The target was a plasmid stabilization protein from Sphingomonas. Its binding site lay along a helix and extended onto a neighbouring strand and loops. The binder was an antibody Fv, whose heavy and light chain residues are marked HC and LC and numbered sequentially along each chain. Unmarked residues belong to the target.

Target sequence: MKVRLTETARAELRAIGDWIAQDDPERAASFTVELLERAWALSTFPAAYPLLEAFAHRGIRRCAFGKYLILYRIMAPDIEVLHFIHGARDVAALLGSEPH

Starting design: VH: EVQLQESGPSLVKPSQTLSLTCSVTGDTNTRRLDSWIRKFPGNKLEYMGYISYSGYIYYHPSLKSRISITRDTSKNQYYLQLNSVTTEDTATYYCARKKLEYWGQGTSVTVSS VL: DIVLTQSPATLSVTPGDSVSLSCRASQSVDSDLHWYQQKSHESPRLLIKYASKLMSGIPSRFSGSGSGTDFTLSINSVETEDFGMYFCQQDEYFPLTFGGGTKLEIK

In silico complex, binder last:
């Protein structure tokens, strides 16, 4: 299966890096790579991470990486990364406003 | 040393657009993250949004429908535009850089008929 | 949104006193809690970031402590230049939020 980032997910990844770079440019670069590598690794066991219970009917799963979440779904033959977000609190508001 | 200066009108009528400029001097950092903040009467601070060096823009959810943050890197300036203002937008407006580490002096804006 | 509650709202002291200002978050913000000073007719000044890291150029009489939900800014032996407003601010969650402030004033 091939991992694909939405335009939104790509923009969010850049934003995460830009925010960290204010305090630690080397860590911003290394963390961005680590987060991307975690997303690419989803292709090995796509169903390894739990369904997001409130959005399970949409097939949305969450993979935690430190304080960040990778929100994704399996859309064979692809894995679609929907978001890179900080913290779990914003998830319901974020996904609740998006079309199916 | 980094210095920020806000400029723009001190009085805006309801329903009009508030436009502010932040001018930055003394900063050689290319990894800029440029913010707008406002302080209401009564000392309530609200973070309005930012534009980052890669061009990513964040807006506070309550302002998202009427706020715009833009920049001109050749002038070392960035801008706030707030549409359809009401008296509730009366505040002191600050620009800031490096998240909230460097602040401008602030500019007082009154929204009144 | 994360609510930061600062107490007391006003703290009246004599120069030389030592004081503590409280900031409580509505949920854990880990150590992503920062303290600012704002004197009359001035812009906010960052004093402490990440709960306890004193910024360069800030006098050593200022210190910060706490994590999670309960945070304290301490000023050991208040000086006349320290009177003004103090705000806490969190950036663990967006939107970034500020406390309502504590006014430190002369008795």
């Amino acid at each position: 299966m091939k991992v694909r980032l939405t335009e939104t997910a790509r923009a969010e990844l850049r934003a995460i890096g830009d925010w960290i770079a204010q305090d630690d440019p080397e860590r911003a670069a290394s963390f961005t790579v680590e987060l991307l590598e975690r997303a690419w690794a989803l292709s090995t066991f796509p169903a390894a991470y739990p369904l997001l219970e409130a959005f399970a009917h949409r097939g949305i799963r969450r993979c935690a990486f430190g304080k960040y979440l990778i929100l994704y779904r399996i859309m064979a033959p692809d894995i679609e990364v929907l978001h890179f977000i900080h913290g779990a609190r914003d998830v319901a508001a974020l996904l609740g406003s998006e079309p199916h | 040393e980094v210095q920020l200066q806000e400029s723009g009108p001190s009085l805006v009528k309801p329903s009009q657009t508030l436009s502010l400029t932040c001018s930055v001097t003394g900063d050689t950092n290319t990894r800029r993250l440029d913010s707008w903040i406002r302080k209401f009467p009564g000392n309530k601070l609200e973070y309005m949004g930012y534009i980052s060096y890669s061009g990513y823009i964040y807006y506070h959810p309550s302002l998202k429908s009427r706020i715009s943050i833009t920049r001109d890197t050749s002038k070392n300036q960035y801008y706030l535009q707030l549409n359809s203002v009401t008296t509730e937008d009366t505040a002191t407006y600050y620009c800031a850089r490096k998240k909230l580490e460097y602040w401008g002096q602030g500019t007082s804006v009154t929204v009144s008929s | 949104d994360i609510v930061l509650t600062q107490s007391p709202a006003t703290l009246s002291v004599t120069p030389g006193d030592s004081v503590s200002l409280s900031c409580r978050a509505s949920q854990s913000v880990d150590s992503d809690l920062h303290w600012y000073q704002q004197k009359s007719h001035e812009s906010p000044r960052l004093l402490i970031k990440y709960a306890s890291k004193l910024m360069s150029g800030i006098p050593s009489r200022f210190s910060g402590s706490g994590s999670g939900t309960d945070f304290t800014l301490s000023i050991n032996s208040v000086e006349t230049e320290d009177f003004g407003m103090y705000f806490c601010q969190q950036d663990e969650y967006f939107p970034l939020t500020f406390g309502g402030g504590t006014k430190l004033e002369i008795k």

All structures and binding effects here were computed, and only experiments could confirm them.

At the start, both chains packed around W19, the heavy chain held D18 and Q22, and salt bridges reached D23 and K67. This design was the first reference, the best so far, on which candidates were built and against which they were judged.

The first candidate combined HC Y56T, LC D30M and LC F94Y. The original residues had packed on A11 and A15, paired with K67, and packed on W19, respectively. The binder ended up with far worse predicted binding. No reliable pose emerged, so the loss could not be traced to any one mutation.

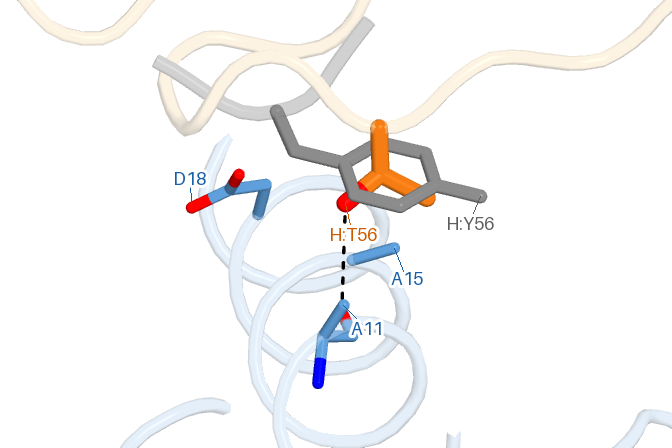
HC Y56T near A11, A15 and D18, with the old side chain gray, the new one orange and target residues blue. Dashes in these pictures mark polar contacts in a single prediction; some don't hold up in repeat predictions, and the text doesn't count them.

Next came HC R32S, at a residue that grazed Q22, and HC S54K, at a serine hydrogen-bonded to D18. This variant was predicted to bind far less tightly than the reference. Its pose was uncertain, but a long lysine may have fitted poorly where a small hydroxyl had served, despite the attractive charge of D18.

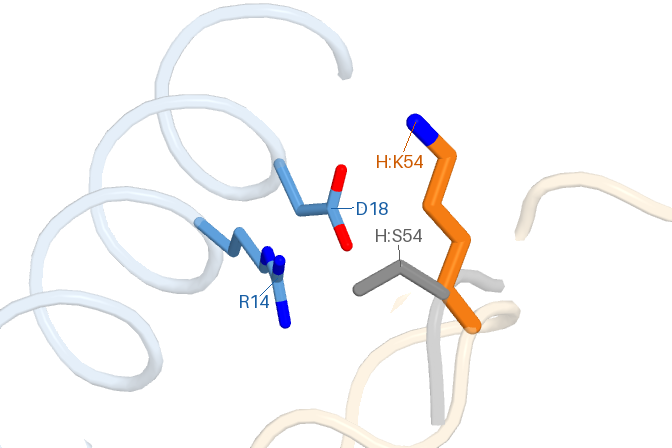
HC S54K near R14 and D18.

HC S54D and HC Y56H altered the same D18 hydrogen bond and alanine packing, while LC D32E lengthened a salt-bridge partner of K67. With these, the binder was expected to bind far less avidly. The model could not place it confidently, though an aspartate beside D18 would plausibly be repelled.

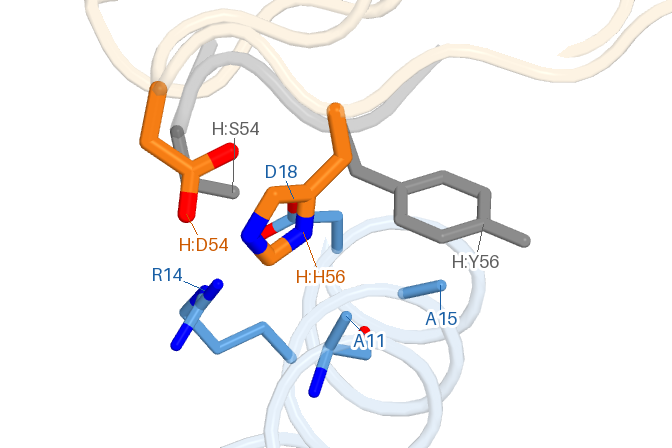
HC Y56H and HC S54D, laid onto the earlier pose, near A11, R14, A15 and D18.

HC K98G and HC K99L removed two CDR-H3 lysines. Both had packed on Q22, and the second also packed on W19, hydrogen-bonded to its backbone and paired with D23. Against the reference, this variant lost on predicted affinity. Glycine hardly reached Q22. Leucine kept the W19 packing and made a backbone hydrogen bond to Q22, but the missing salt bridge probably contributed to the loss.

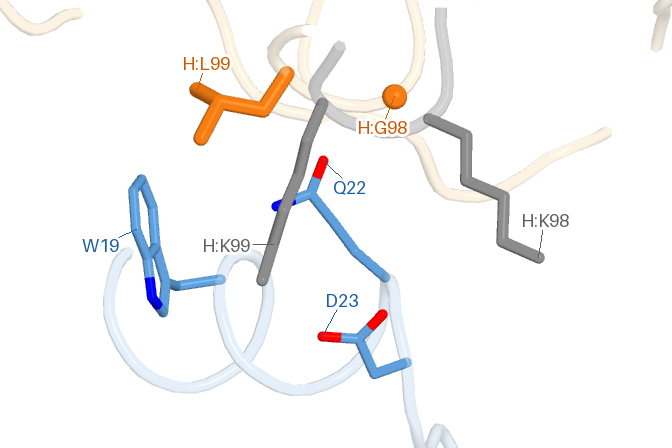
HC K99L and HC K98G near W19, Q22 and D23.

HC Y56N replaced the ring on A11 and A15, and LC Q27D changed a residue without steady target contact. Predicted binding stayed about where it was, and the reference was retained. Asparagine gave up A11, kept A15 and hydrogen-bonded to D18, perhaps an even trade.

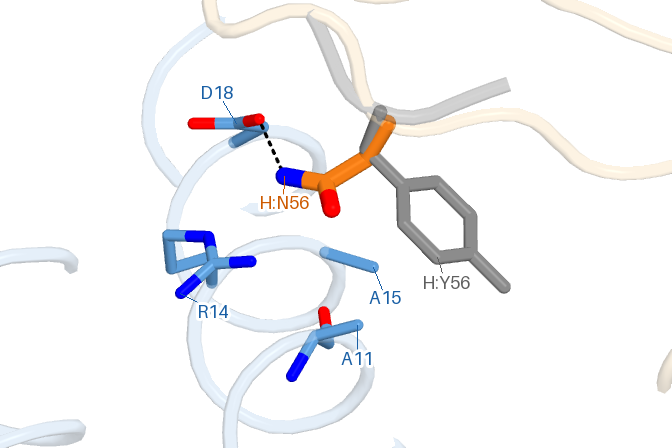
HC Y56N near A11, R14, A15 and D18.

The next candidate carried HC R31S, LC D30A and LC Y50N. The old residues had made a backbone hydrogen bond to Q22, a salt bridge with K67, and both packing and a hydrogen bond with D23. Modelled binding ended up far worse. Serine only brushed A21 and Q22, and the other two lost steady contact, so three separate attachments had loosened together.

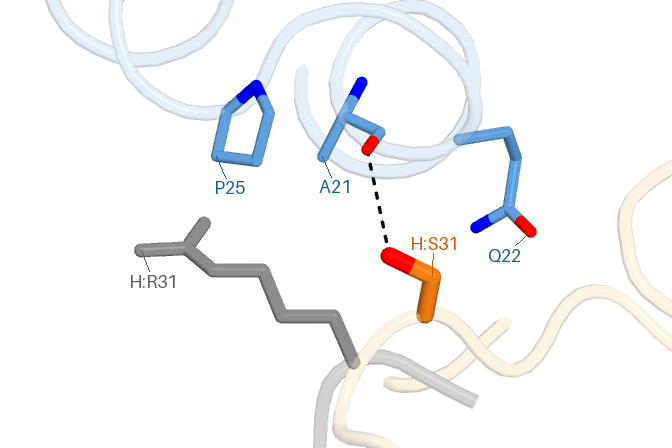
HC R31S near A21, Q22 and P25.

HC Y53F removed a hydroxyl that bonded to D18, LC Y50G removed the ring on D23, and LC L96M changed a residue packed on W19. This variant was predicted to bind about as tightly as the reference, which stayed. Phenylalanine still packed on D18 and methionine on W19, while glycine made no steady contact. Both tyrosine hydrogen bonds therefore seemed dispensable, unless the mutations offset one another.

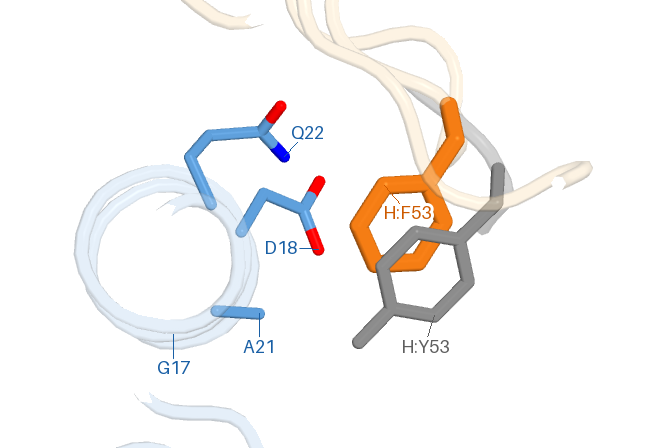
HC Y53F near G17, D18, A21 and Q22.

HC N29K, at a residue without steady contact, was paired with HC K98G, at the lysine packed on Q22. With these, the binder was expected to bind less avidly. The new lysine found no partner, and glycine again scarcely touched Q22. Lost packing or a more flexible CDR-H3 could explain why both candidates with this glycine declined.

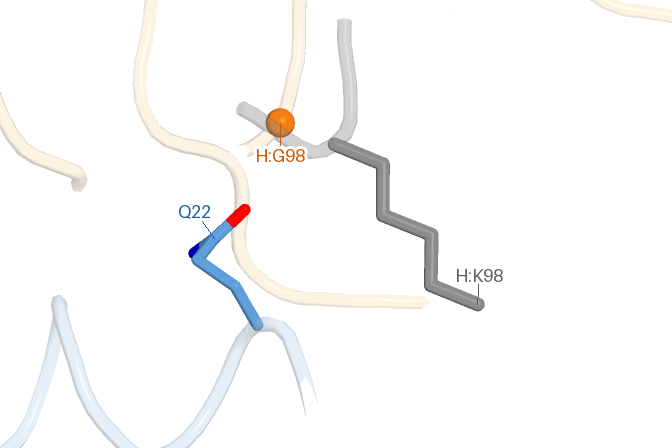
HC K98G beside Q22.

HC L33R changed a leucine packed on W19 and Q22, and HC S54L changed the serine bonded to D18. LC E92D shortened a glutamate that paired with K67, packed on H86 and bonded to it through the backbone. This variant lost heavily on predicted affinity and had no dependable pose. Burying a charge beside W19 and losing the serine hydroxyl were both plausible causes.

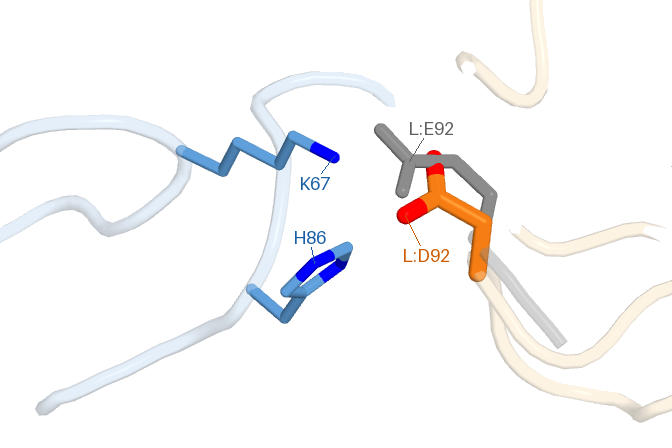
LC E92D, laid onto the earlier pose, near K67 and H86.

HC Y53F, at the D18 contact, then came with LC E92L, at the K67 and H86 contact, and LC Y93H, at a residue without steady contact. Predicted binding got better, and this candidate became the reference. Phenylalanine packed on D18, leucine packed on K67 and kept the backbone bond to H86, and histidine brushed H86. Nonpolar packing may have served better than an exposed salt bridge, which competes with water, but no mutation could be credited alone.

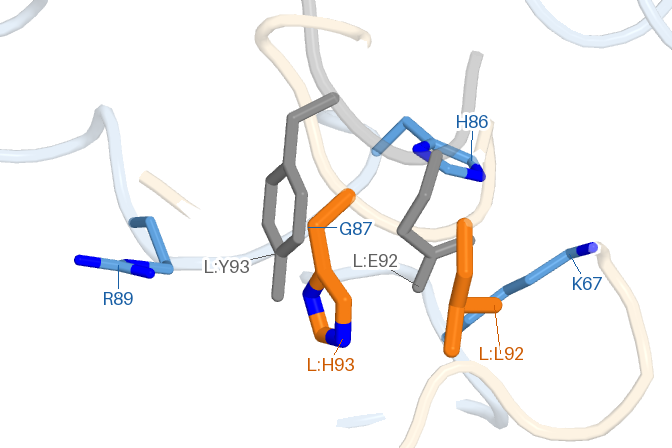
LC E92L and LC Y93H near K67, H86, G87 and R89.

HC F53Y and LC L92E restored the original residues against D18 and K67, while HC R31N changed the residue whose backbone bonded to Q22. The binder ended up far worse in predicted binding. The K67 salt bridge returned, but tyrosine hardly touched D18 and asparagine only grazed Q22. The arginine may have helped position its backbone, although the two reversions clouded that inference.

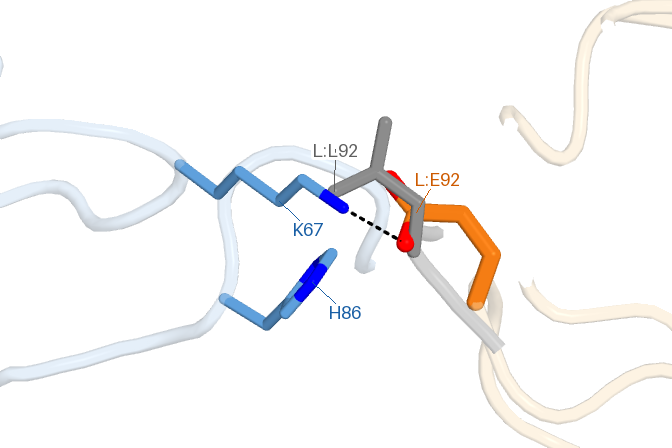
LC L92E near K67 and H86.

HC R31L and HC L33Q changed two residues with backbone bonds to Q22. The latter had also packed on Q22 and W19, and LC D91Y changed another W19 contact. This variant was computed to bind far less tightly. No trustworthy pose was found, but added polarity on one side of W19 and bulk on the other could have spoiled its pocket.

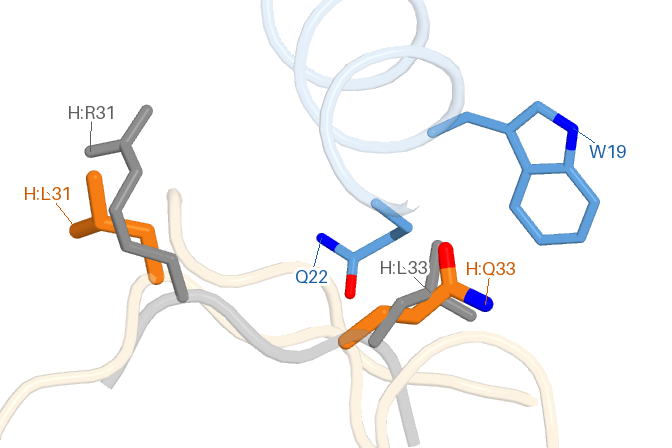
HC L33Q and HC R31L near W19 and Q22.

LC K49Y replaced a framework lysine paired with D23, and LC L92Y replaced the leucine against K67. With these, the binder was expected to bind less avidly. LC Y92 kept the leucine's contacts, and its neighbours reached G87, A88 and R89, but LC Y49 made no steady contact. Losing the positive charge near D23 may have outweighed those gains.

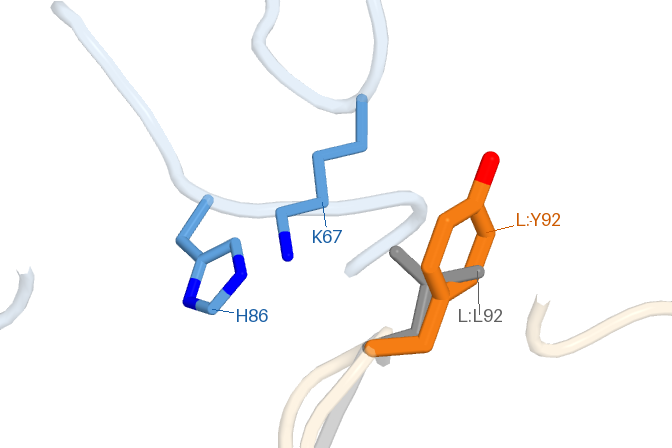
LC L92Y near K67 and H86.

LC K49R changed that same D23 partner, and LC H93L replaced the histidine brushing H86. This variant won on predicted affinity and became the reference. Arginine only grazed D23, but leucine packed on H86, A88 and R89. HC F53 also gained packing on A21, and HC K99 on D23. The broader packing seemed the likeliest reason, though neither mutation was tested separately.

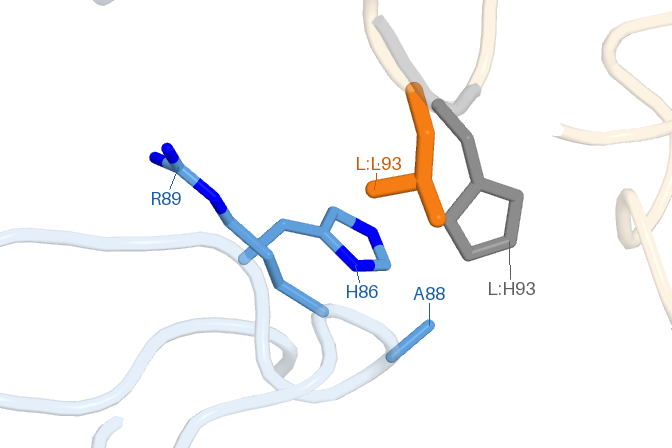
LC H93L near H86, A88 and R89, with the old binder laid onto the new pose.

HC L33Y enlarged the leucine on W19 and Q22, and LC D30N neutralized a partner of K67. Predicted binding got far worse, and the pose became unreliable. Crowding around W19, the lost charge, or both could have been responsible.

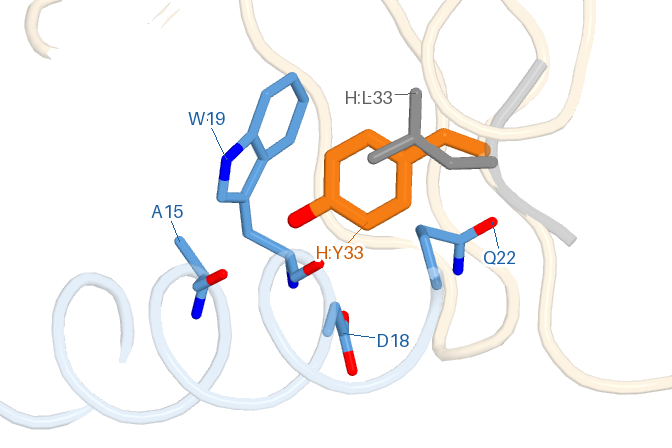
HC L33Y, laid onto the earlier pose, near A15, D18, W19 and Q22.

HC L33M and LC D91E changed two residues flanking W19, while HC S52G removed a serine that packed on and hydrogen-bonded to D18. Modelled binding ended up far worse. Methionine preserved the leucine's contacts, but glycine nearly lost D18. Glutamate hydrogen-bonded to W19 yet brought its charge close to D23. That repulsion and the lost serine bond probably outweighed the gains, which included a salt bridge from LC R49 to D23.

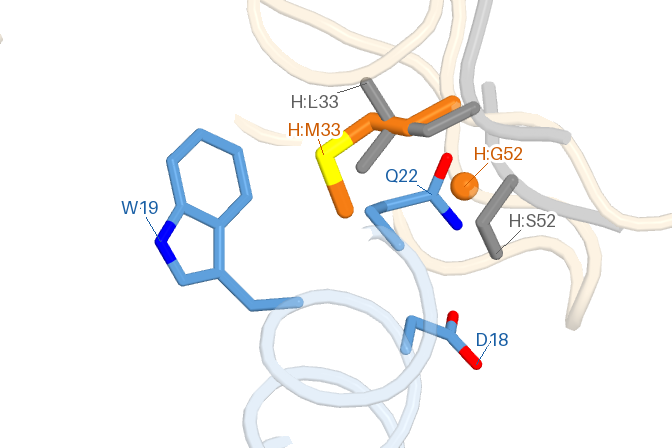
HC L33M and HC S52G near D18, W19 and Q22.

HC Y56F altered the ring on A11 and A15, and LC L93S replaced the leucine on H86, A88 and R89. This variant was predicted to bind less tightly than the reference. Phenylalanine kept both alanines and added E12, whereas serine only brushed R89. Although contacts also shifted elsewhere, the result supported a role for the leucine's packing.

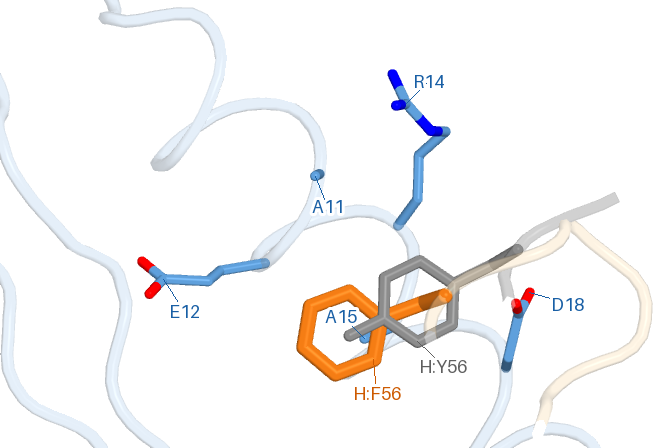
HC Y56F near A11, E12, R14, A15 and D18.

The best design overall carried HC Y53F, LC K49R, LC E92L and LC Y93L. It was predicted to bind better than the start, with moderate confidence in its interface.

Final design: VH: EVQLQESGPSLVKPSQTLSLTCSVTGDTNTRRLDSWIRKFPGNKLEYMGYISFSGYIYYHPSLKSRISITRDTSKNQYYLQLNSVTTEDTATYYCARKKLEYWGQGTSVTVSS VL: DIVLTQSPATLSVTPGDSVSLSCRASQSVDSDLHWYQQKSHESPRLLIRYASKLMSGIPSRFSGSGSGTDFTLSINSVETEDFGMYFCQQDLLFPLTFGGGTKLEIK

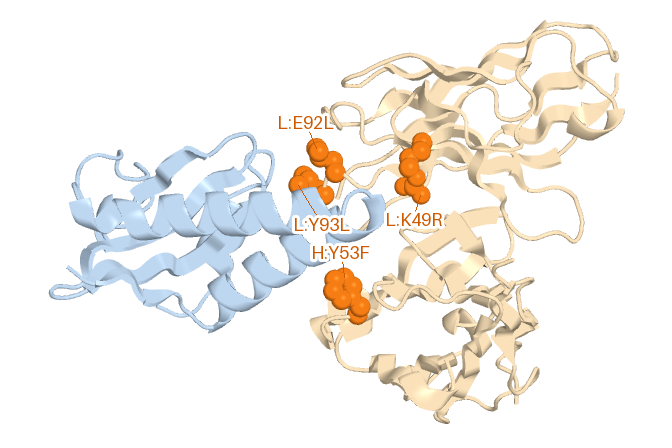
The final complex, with the target pale blue, the binder pale orange and side chains that differ from the start as orange spheres.

Since mutations always came in groups, the preferences at each position remained inferences. The predictions favored a snug, largely nonpolar pocket for W19, formed by HC L33, HC Y50, LC F94 and LC L96, with a short aspartate at LC 91. D18 was best served by small hydroxyls at HC 52 and HC 54 and an aromatic ring at HC 53. Around Q22 and D23, they favored keeping HC R31, HC K98 and HC K99, with a positive residue at LC 49. They also favored an aspartate at LC 30 for K67, and leucines at LC 92 and LC 93 against the H86 to R89 stretch. HC 56, LC 50 and LC 96 appeared to tolerate some change. The predictions argued against bulk or new charge in the W19 pocket, extra acids close to D18 or D23, and glycine at HC 98.